The target is a PAS domain-containing protein from Aestuariispira insulae, possibly a single domain of it: MLICDKAIAPQSSINRRVRAYWDSLAKDGLPARRDIEPADIPALLPHIYLVEVSYEPLDFQYRLIGTAIVERSARDYTGTSIRDIPMQAPPSQIWSLYETVATTGQPTCTLIPYRDEKDRFVEKQCLPLSSDGTTIDMLLGSIVFEEERVRFPERNAL

The starting binder is a nanobody, numbered sequentially along its chain: QVQLVESGGGLVQSGDSLRLSCTASGRKISFILMGWYRQAPGKRRELVADITSNGVATYADSVKGRFTISRDNTKDTVYLQMNSLKPEDTAVYYCNALTLGSILDYWGKGTQVTVSS

Predicted structure:
């Protein structure tokens, strides 16, 4: 099955919140890693990951991976370069996604196949951060698994 | 307690315009995102447009160029101007609002928009 490589607007409630938060931090350009305050987003943290971007050569290293993501991964890859992760090392869809965000500075949200199970996808969002306003040096990401993508919570507050 | 109250739906003809509005009432809550979803019979609920507290709007491809979202943060109100309506736009339109402090969405009860050919 082909991976959907076209950017979409975030559809899940979590990814919509992460995108809106990221937008709220942008003033005259991209937000910086230092602008992110975990105390403002405690409900989102389990779904968030941070990727450090280095150049010459281009590389991506996970600096933080939320617990909801770790629970669905082979292990906790925090501290690991994606060159050392099977299926993420280049060439890969994940490498291409991060490279595109780092080189274009454009936010992305895409559906990525999940495990070997057919018809299961994750909604993976990747948002650029820059500490100096020009170089993308970090990526703020968020992942929502298919069982959480589209949810209309019942009104329980009566 | 917070309620989202929609207004402005109705029956119109193809090519007409409608303006929806949605106001949050009750306890004052800061919404990072407000917007509109729609659901036609037998279809999944889909995003139409949303807008952040600092004015960044997002639109579904099917409505770009025809619909415009705006919000007035001082009134906790979001608006959807729908121009050049098509029969395919027929749906119940739901107001949606999100906070950062909870993963629980706020939803209106919906307003019917019907576009006849």
């Amino acid at each position: 099955m082909l991976i959907c490589d076209k950017a979409i607007a975030p559809q899940s409630s979590i990814n919509r919140r992460v995108r809106a938060y990221w937008d709220s931090l942008a003033k005259d350009g991209l937000p910086a890693r230092r602008d992110i305050e975990p105390a403002d987003i405690p409900a989102l943290l389990p779904h968030i990951y941070l990727v450090e971007v280095s150049y010459e050569p281009l590389d991506f290293q996970y600096r933080l991976i939320g617990t909801a993501i770790v629970e669905r991964s082979a292990r906790d890859y925090t501290g690991t370069s994606i060159r050392d992760i099977p299926m993420q090392a280049p060439p890969s869809q994940i490498w291409s996604l991060y490279e595109t965000v780092a080189t274009t500075g454009q936010p992305t949200c895409t559906l990525i196949p999940y495990r070997d199970e057919k018809d299961r996808f994750v909604e993976k969002q990747c948002l650029p951060l820059s500490s100096d306003g020009t170089t993308i040096d970090m990526l703020l990401g968020s992942i929502v698994f298919e069982e959480e993508r589209v949810r209309f919570p019942e009104r329980n507050a009566l | 307690q917070v309620q989202l109250v929609e207004s402005g739906g109705g029956l119109v003809q193809s090519g007409d315009s409608l303006r929806l509005s949605c106001t949050a009432s009750g306890r004052k809550i800061s919404f990072i995102l407000m917007g509109w979803y729609r659901q036609a019979p037998g279809k999944r609920r889909e995003l139409v447009a949303d807008i952040t507290s600092n004015g960044v709007a997002t639109y579904a491809d099917s409505v770009k160029g025809r619909f415009t979202i705006s919000r007035d943060n001082t009134k906790d109100t979001v608006y959807l101007q729908m121009n050049s309506l098509k029969p395919e736009d027929t749906a119940v339109y739901y107001c949606n609002a999100l906070t950062l402090g909870s993963i629980l969405d706020y939803w209106g009860k919906g307003t019917q928009v019907t576009v006849s050919s």

All structures and changes in binding described here are computational predictions, not measurements.

The first step combines L98R and Y106H in the binder's CDR3. Leu98 lies against target Arg16 and Arg17, while Tyr106 has no consistent partner. The variant is predicted to bind far worse and cannot be placed reliably. Repulsion among three neighbouring arginines is a plausible cause, although the two substitutions are not tested separately.

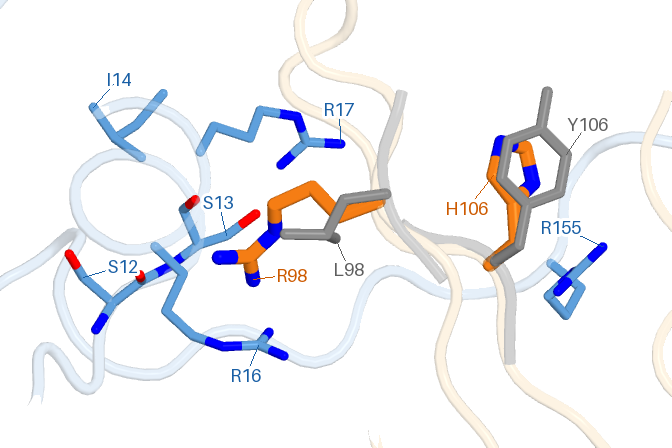
L98R and Y106H are laid onto the earlier pose, with old side chains in gray, new ones in orange and target residues, including Arg16 and Arg17, in blue. Here and below, any dashes link polar atoms that lie close in one sampled model; the discussion ignores those that don't recur across predictions.

V56E changes a CDR2 valine that rests on target Asp23. Predicted affinity is much lower than for the starting design, which remains the incumbent, or best design so far. No clear binding mode emerges, probably because the glutamate would bring one carboxylate up against another.

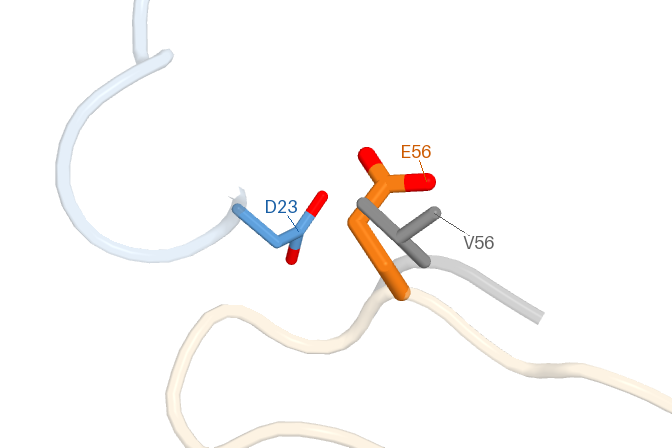
V56E is shown with target Asp23.

L98W replaces the leucine beside target Arg16 and Arg17 with tryptophan. The modelled interface improves, and the variant becomes the incumbent. The binder shifts, and Trp98 meets target Arg17 and Leu44, suggesting that the broad indole reaches hydrophobic surface beyond the range of leucine. Target Arg16 exchanges binder Tyr37 for Leu47 and Thr58 as partners. Binder Thr52 gains a hydrogen bond to target Asp23, while the backbone of binder Thr99 loses one to Arg17.

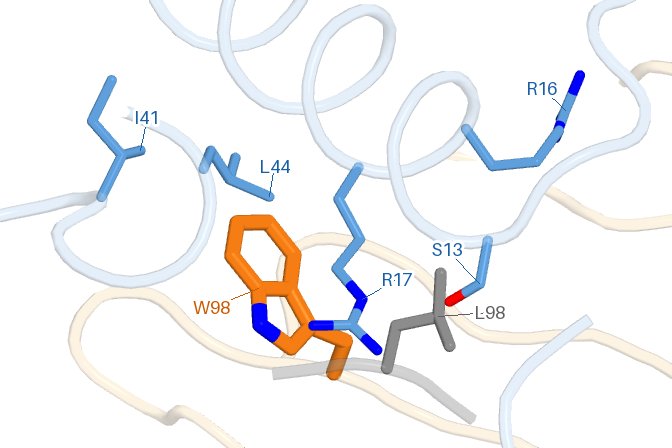
L98W is shown with target Arg16, Arg17, Ile41 and Leu44.

In this background, L100Y enlarges a CDR3 leucine that sits against target Tyr21 and Asp40. By the model, the variant is far less likely to bind. It has no dependable pose, so it can only be inferred that the longer, rigid phenol fits the site poorly.

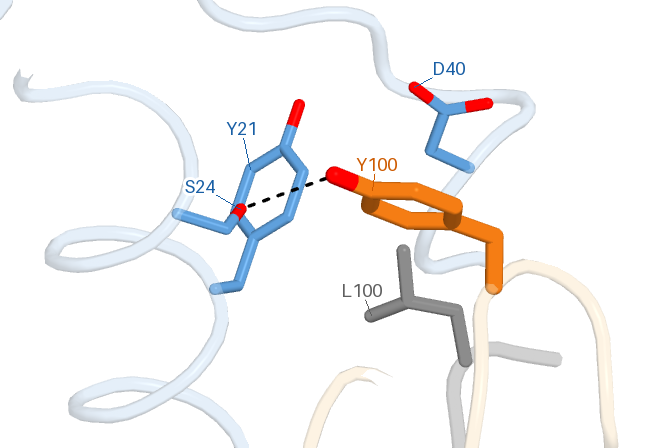
L100Y is shown with target Tyr21, Ser24 and Asp40.

L33I exchanges a CDR1 leucine, in contact with target Arg16 and Ala20, for its isomer. The substitution is predicted to be harmful. Ile33 only grazes Arg16 and leaves Ala20, and a hydrogen bond with Arg16 passes from binder Thr58 back to Tyr37. Branching closer to the backbone seems to spoil the fit even though size is unchanged.

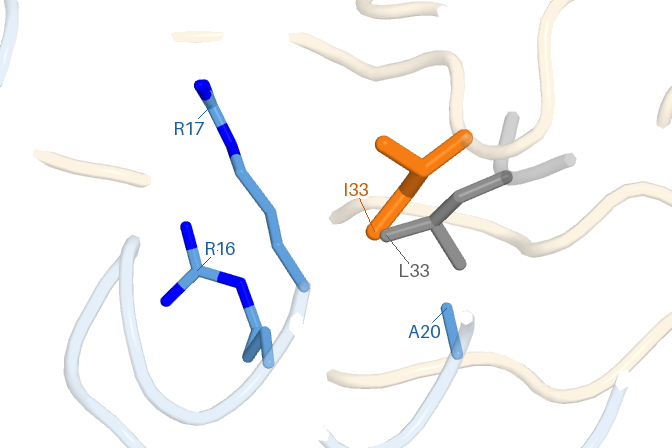
L33I is shown with target Arg16, Arg17 and Ala20.

D50P puts proline in place of the CDR2 aspartate that forms a salt bridge with target Arg16. The modelled interface deteriorates severely, leaving no trustworthy arrangement of the complex. Proline cannot pair with arginine and may also distort the binder's strand, and either effect could be responsible.

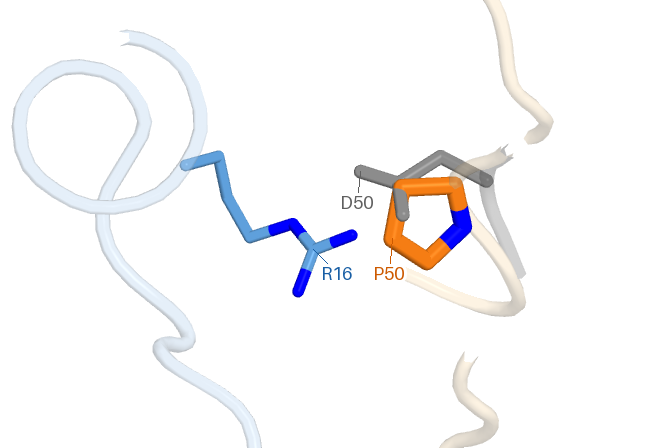
D50P is laid onto the earlier pose beside target Arg16.

The next step pairs L33D with W98I. Binder Leu33 touches target Arg16 and Ala20, and binder Trp98 touches target Arg17 and Leu44. The pair is predicted to bind far worse, and its position on the target is uncertain. Lost nonpolar surface may outweigh any attraction between the new aspartate and the target's arginines, but neither substitution can be blamed alone.

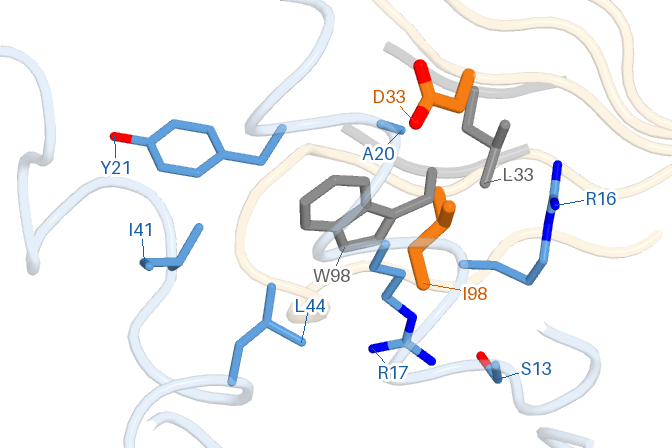
L33D and W98I are laid onto the earlier pose near target Arg16, Arg17, Ala20 and Leu44.

G101R adds a side chain to a CDR3 glycine whose backbone hydrogen-bonds to that of target Asp40. Predicted affinity is higher, so the incumbent now carries L98W and G101R. Arg101 keeps the backbone bond and adds a salt bridge to the same aspartate. The gain likely comes from placing a complementary charge where the loop is already held against the target.

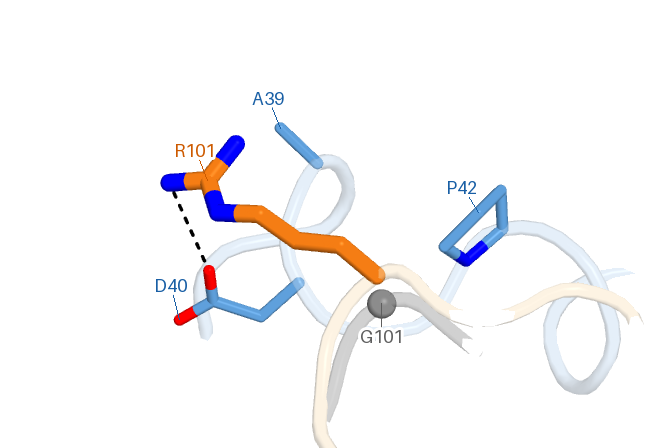
G101R is shown with target Ala39, Asp40 and Pro42.

I32V shortens a CDR1 isoleucine that contacts target Ala20 and Ser24. The change is predicted to be harmless but offers no clear gain, and it is not kept. Val32 retains only Ala20. Elsewhere, binder Trp98 gains target Tyr21 and binder Leu104 loses target Pro153. A smaller aliphatic group over Ala20 appears to suffice.

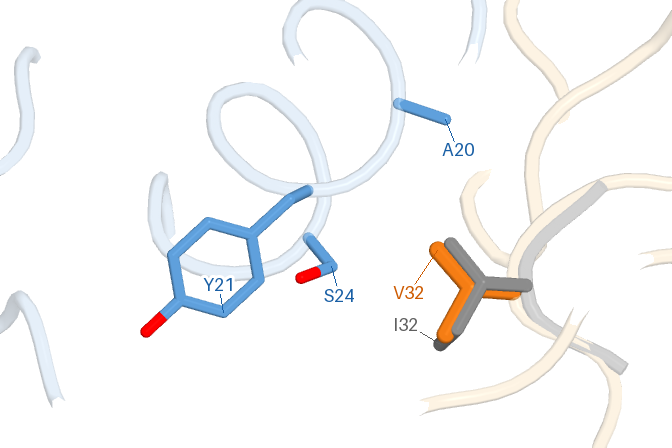
I32V is shown with target Ala20, Tyr21 and Ser24.

L100Q introduces an amide where the binder's leucine meets target Tyr21 and Asp40. This is predicted to be very harmful. Gln100 stays against Asp40 but gives up Tyr21, and binder Leu104 parts from target Pro153. Taken with L100Y, the result suggests that the site needs a side chain both nonpolar and of moderate size.

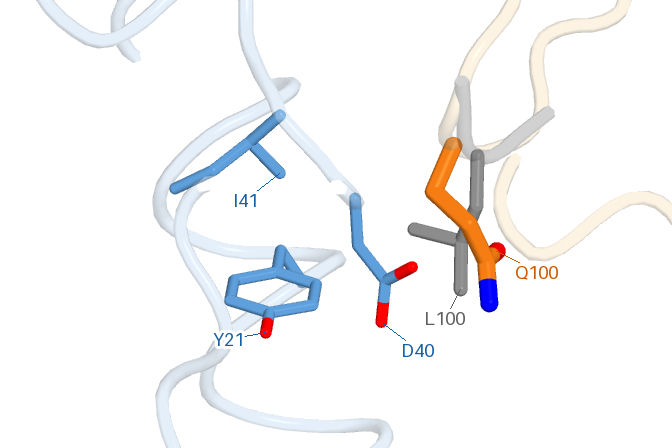
L100Q is shown with target Tyr21, Asp40 and Ile41.

R101Y replaces the arginine that holds target Asp40 through both backbone and side chain. Predicted affinity is far lower. Tyr101 preserves the backbone bond and lies against target Ala39 and Asp40, but the salt bridge is gone, as are the contacts of binder Leu104 and Trp107 with target Pro153 and Phe152, respectively. Aromatic packing apparently does not compensate for the charge pair.

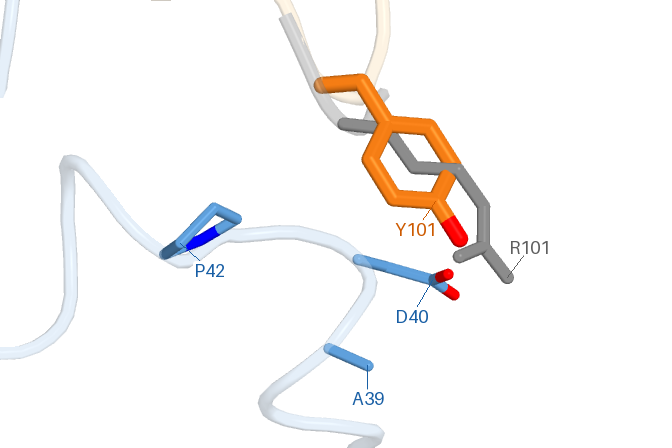
R101Y is shown with target Ala39, Asp40 and Pro42.

W98Q alters the tryptophan that, in the incumbent, spans target Arg17, Ile41 and Leu44. The model finds this variant much less likely to bind. The pose moves, and Gln98 touches and hydrogen-bonds to Arg17 without reaching either hydrophobic residue. The CDR3 backbone gains bonds to Arg17, whereas binder Thr52 and Asn54 lose bonds to target Asp23. The new polar contacts seem a poor exchange for the indole's hydrophobic reach and the pose it supports.

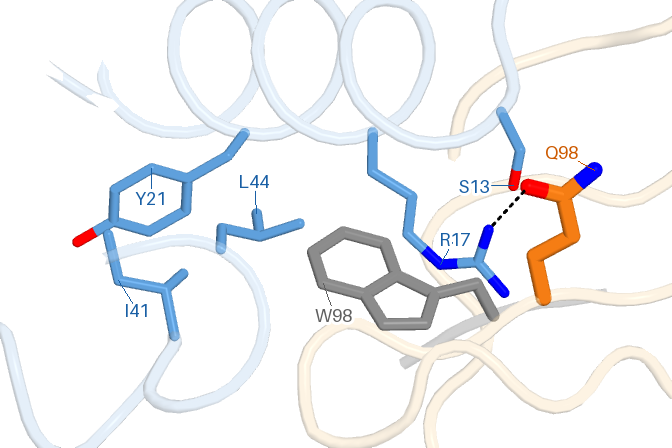
W98Q is shown with target Arg17, Tyr21, Ile41 and Leu44.

N54E changes a CDR2 asparagine that hydrogen-bonds to both the backbone and the side chain of target Asp23. The variant is predicted to bind worse. Glu54 merely brushes target Asp23, Ser24 and Lys27. Its carboxylate cannot donate hydrogen bonds as the amide does and, as with V56E, is probably repelled by Asp23.

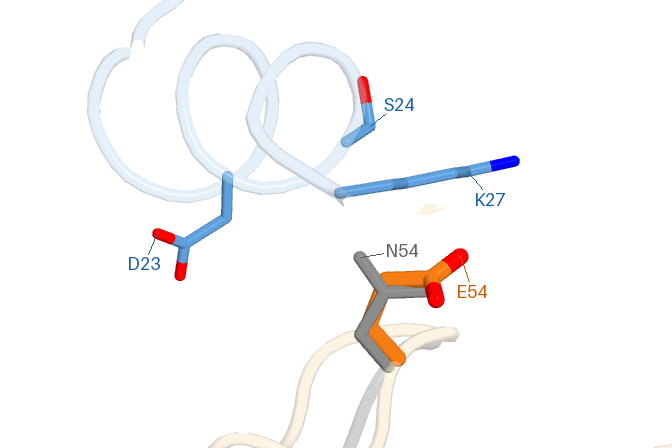
N54E is shown with target Asp23, Ser24 and Lys27.

D105Y substitutes tyrosine for the CDR3 aspartate paired with target Arg17. The modelled interface deteriorates sharply, and no convincing pose remains. Loss of the salt bridge is a likely reason, though the bulk of the ring may contribute.

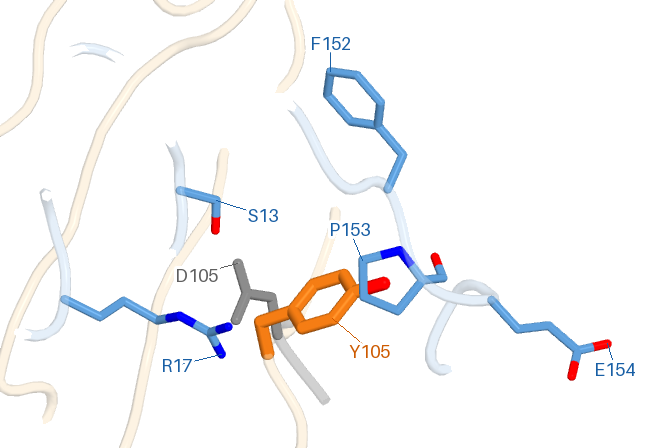
D105Y is laid onto the earlier pose near target Ser13, Arg17, Phe152 and Pro153.

R101S puts a small polar residue in place of the arginine that bridges to target Asp40. Binding is predicted to be far worse. Ser101 maintains the backbone bond to Asp40 and adds a hydrogen bond to the backbone of target Ala39. Since glycine, tyrosine and serine all make the Asp40 backbone bond, the advantage of arginine most plausibly lies in its charge.

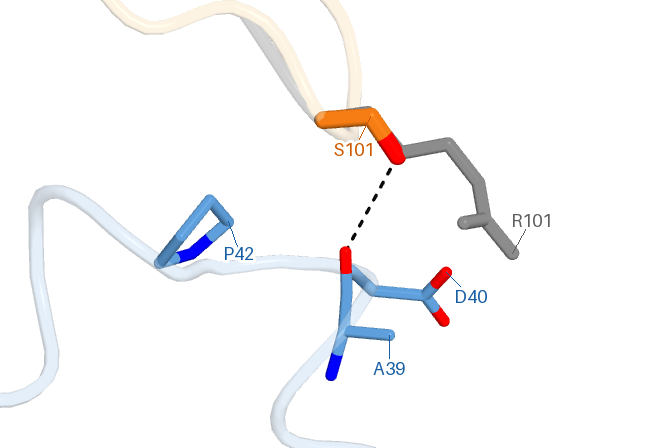
R101S is shown with target Ala39, Asp40 and Pro42.

Another step joins I29L in CDR1 with I103D in CDR3. Binder Ile29 makes no persistent contact with the target, and binder Ile103 leans on target Pro42. Together the substitutions are predicted to be helpful, and both enter the incumbent. Leu29 still has no steady partner, while Asp103 leaves Pro42 and hydrogen-bonds through its backbone to target Arg17. A negative charge near that arginine may be favourable, but no salt bridge appears, and the contacts do not establish which substitution matters.

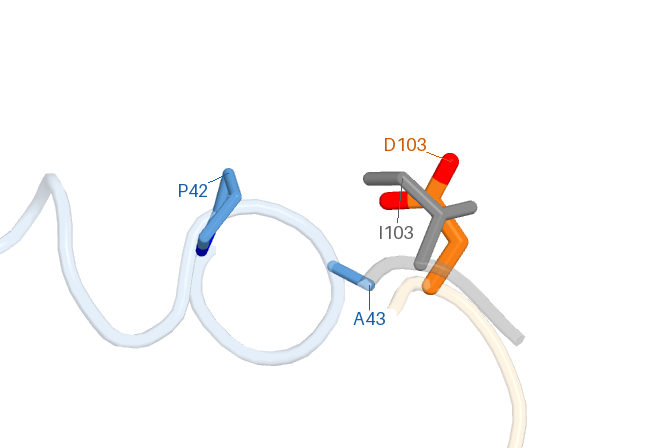
I103D is shown with target Pro42 and Ala43.

The best design overall carries I29L, L98W, G101R and I103D. It is predicted to bind far better than the starting nanobody, with moderate confidence in the modelled interface.

Its sequence is: QVQLVESGGGLVQSGDSLRLSCTASGRKLSFILMGWYRQAPGKRRELVADITSNGVATYADSVKGRFTISRDNTKDTVYLQMNSLKPEDTAVYYCNAWTLRSDLDYWGKGTQVTVSS

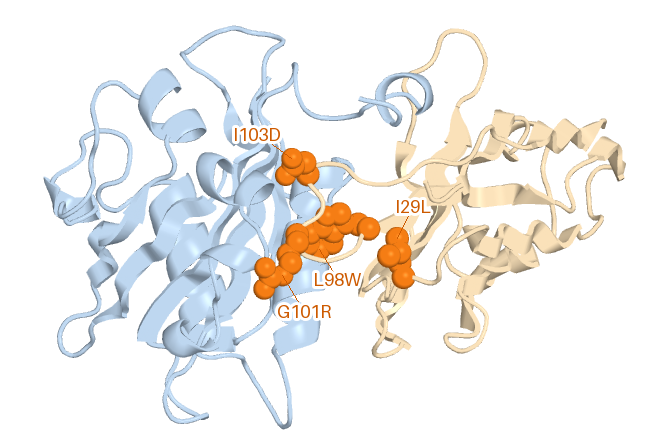
The final complex is shown with the target in pale blue, the binder in pale orange and the side chains that differ from the start as orange spheres.

Against this target, the predictions favour a hydrophobic centre surrounded by complementary charges. At the centre, binder position 98 does best with tryptophan, which lies along target Arg17 and reaches Tyr21, Ile41 and Leu44. Leucine is preferred at binder position 100, against target Tyr21, and at position 33, against target Arg16 and Ala20, whereas position 32 accepts isoleucine or valine. Around these, the model favours aspartate at binder position 50 for target Arg16, arginine at 101 for target Asp40, and neutral residues at 52, 54 and 56 next to target Asp23. It also favours keeping binder Asp105, which pairs with target Arg17 in earlier designs and hydrogen-bonds to target Ser13 in the final one. Binder Leu29 and Asp103 are supported only as a pair.

The predictions argue against acidic side chains facing target Asp23, polar replacements at binder positions 98 and 100, and giving up the charges at 50, 101 or 105. In the modelled complexes, extra hydrogen bonds do not make up for losing the tryptophan's packing or the salt bridge to target Asp40.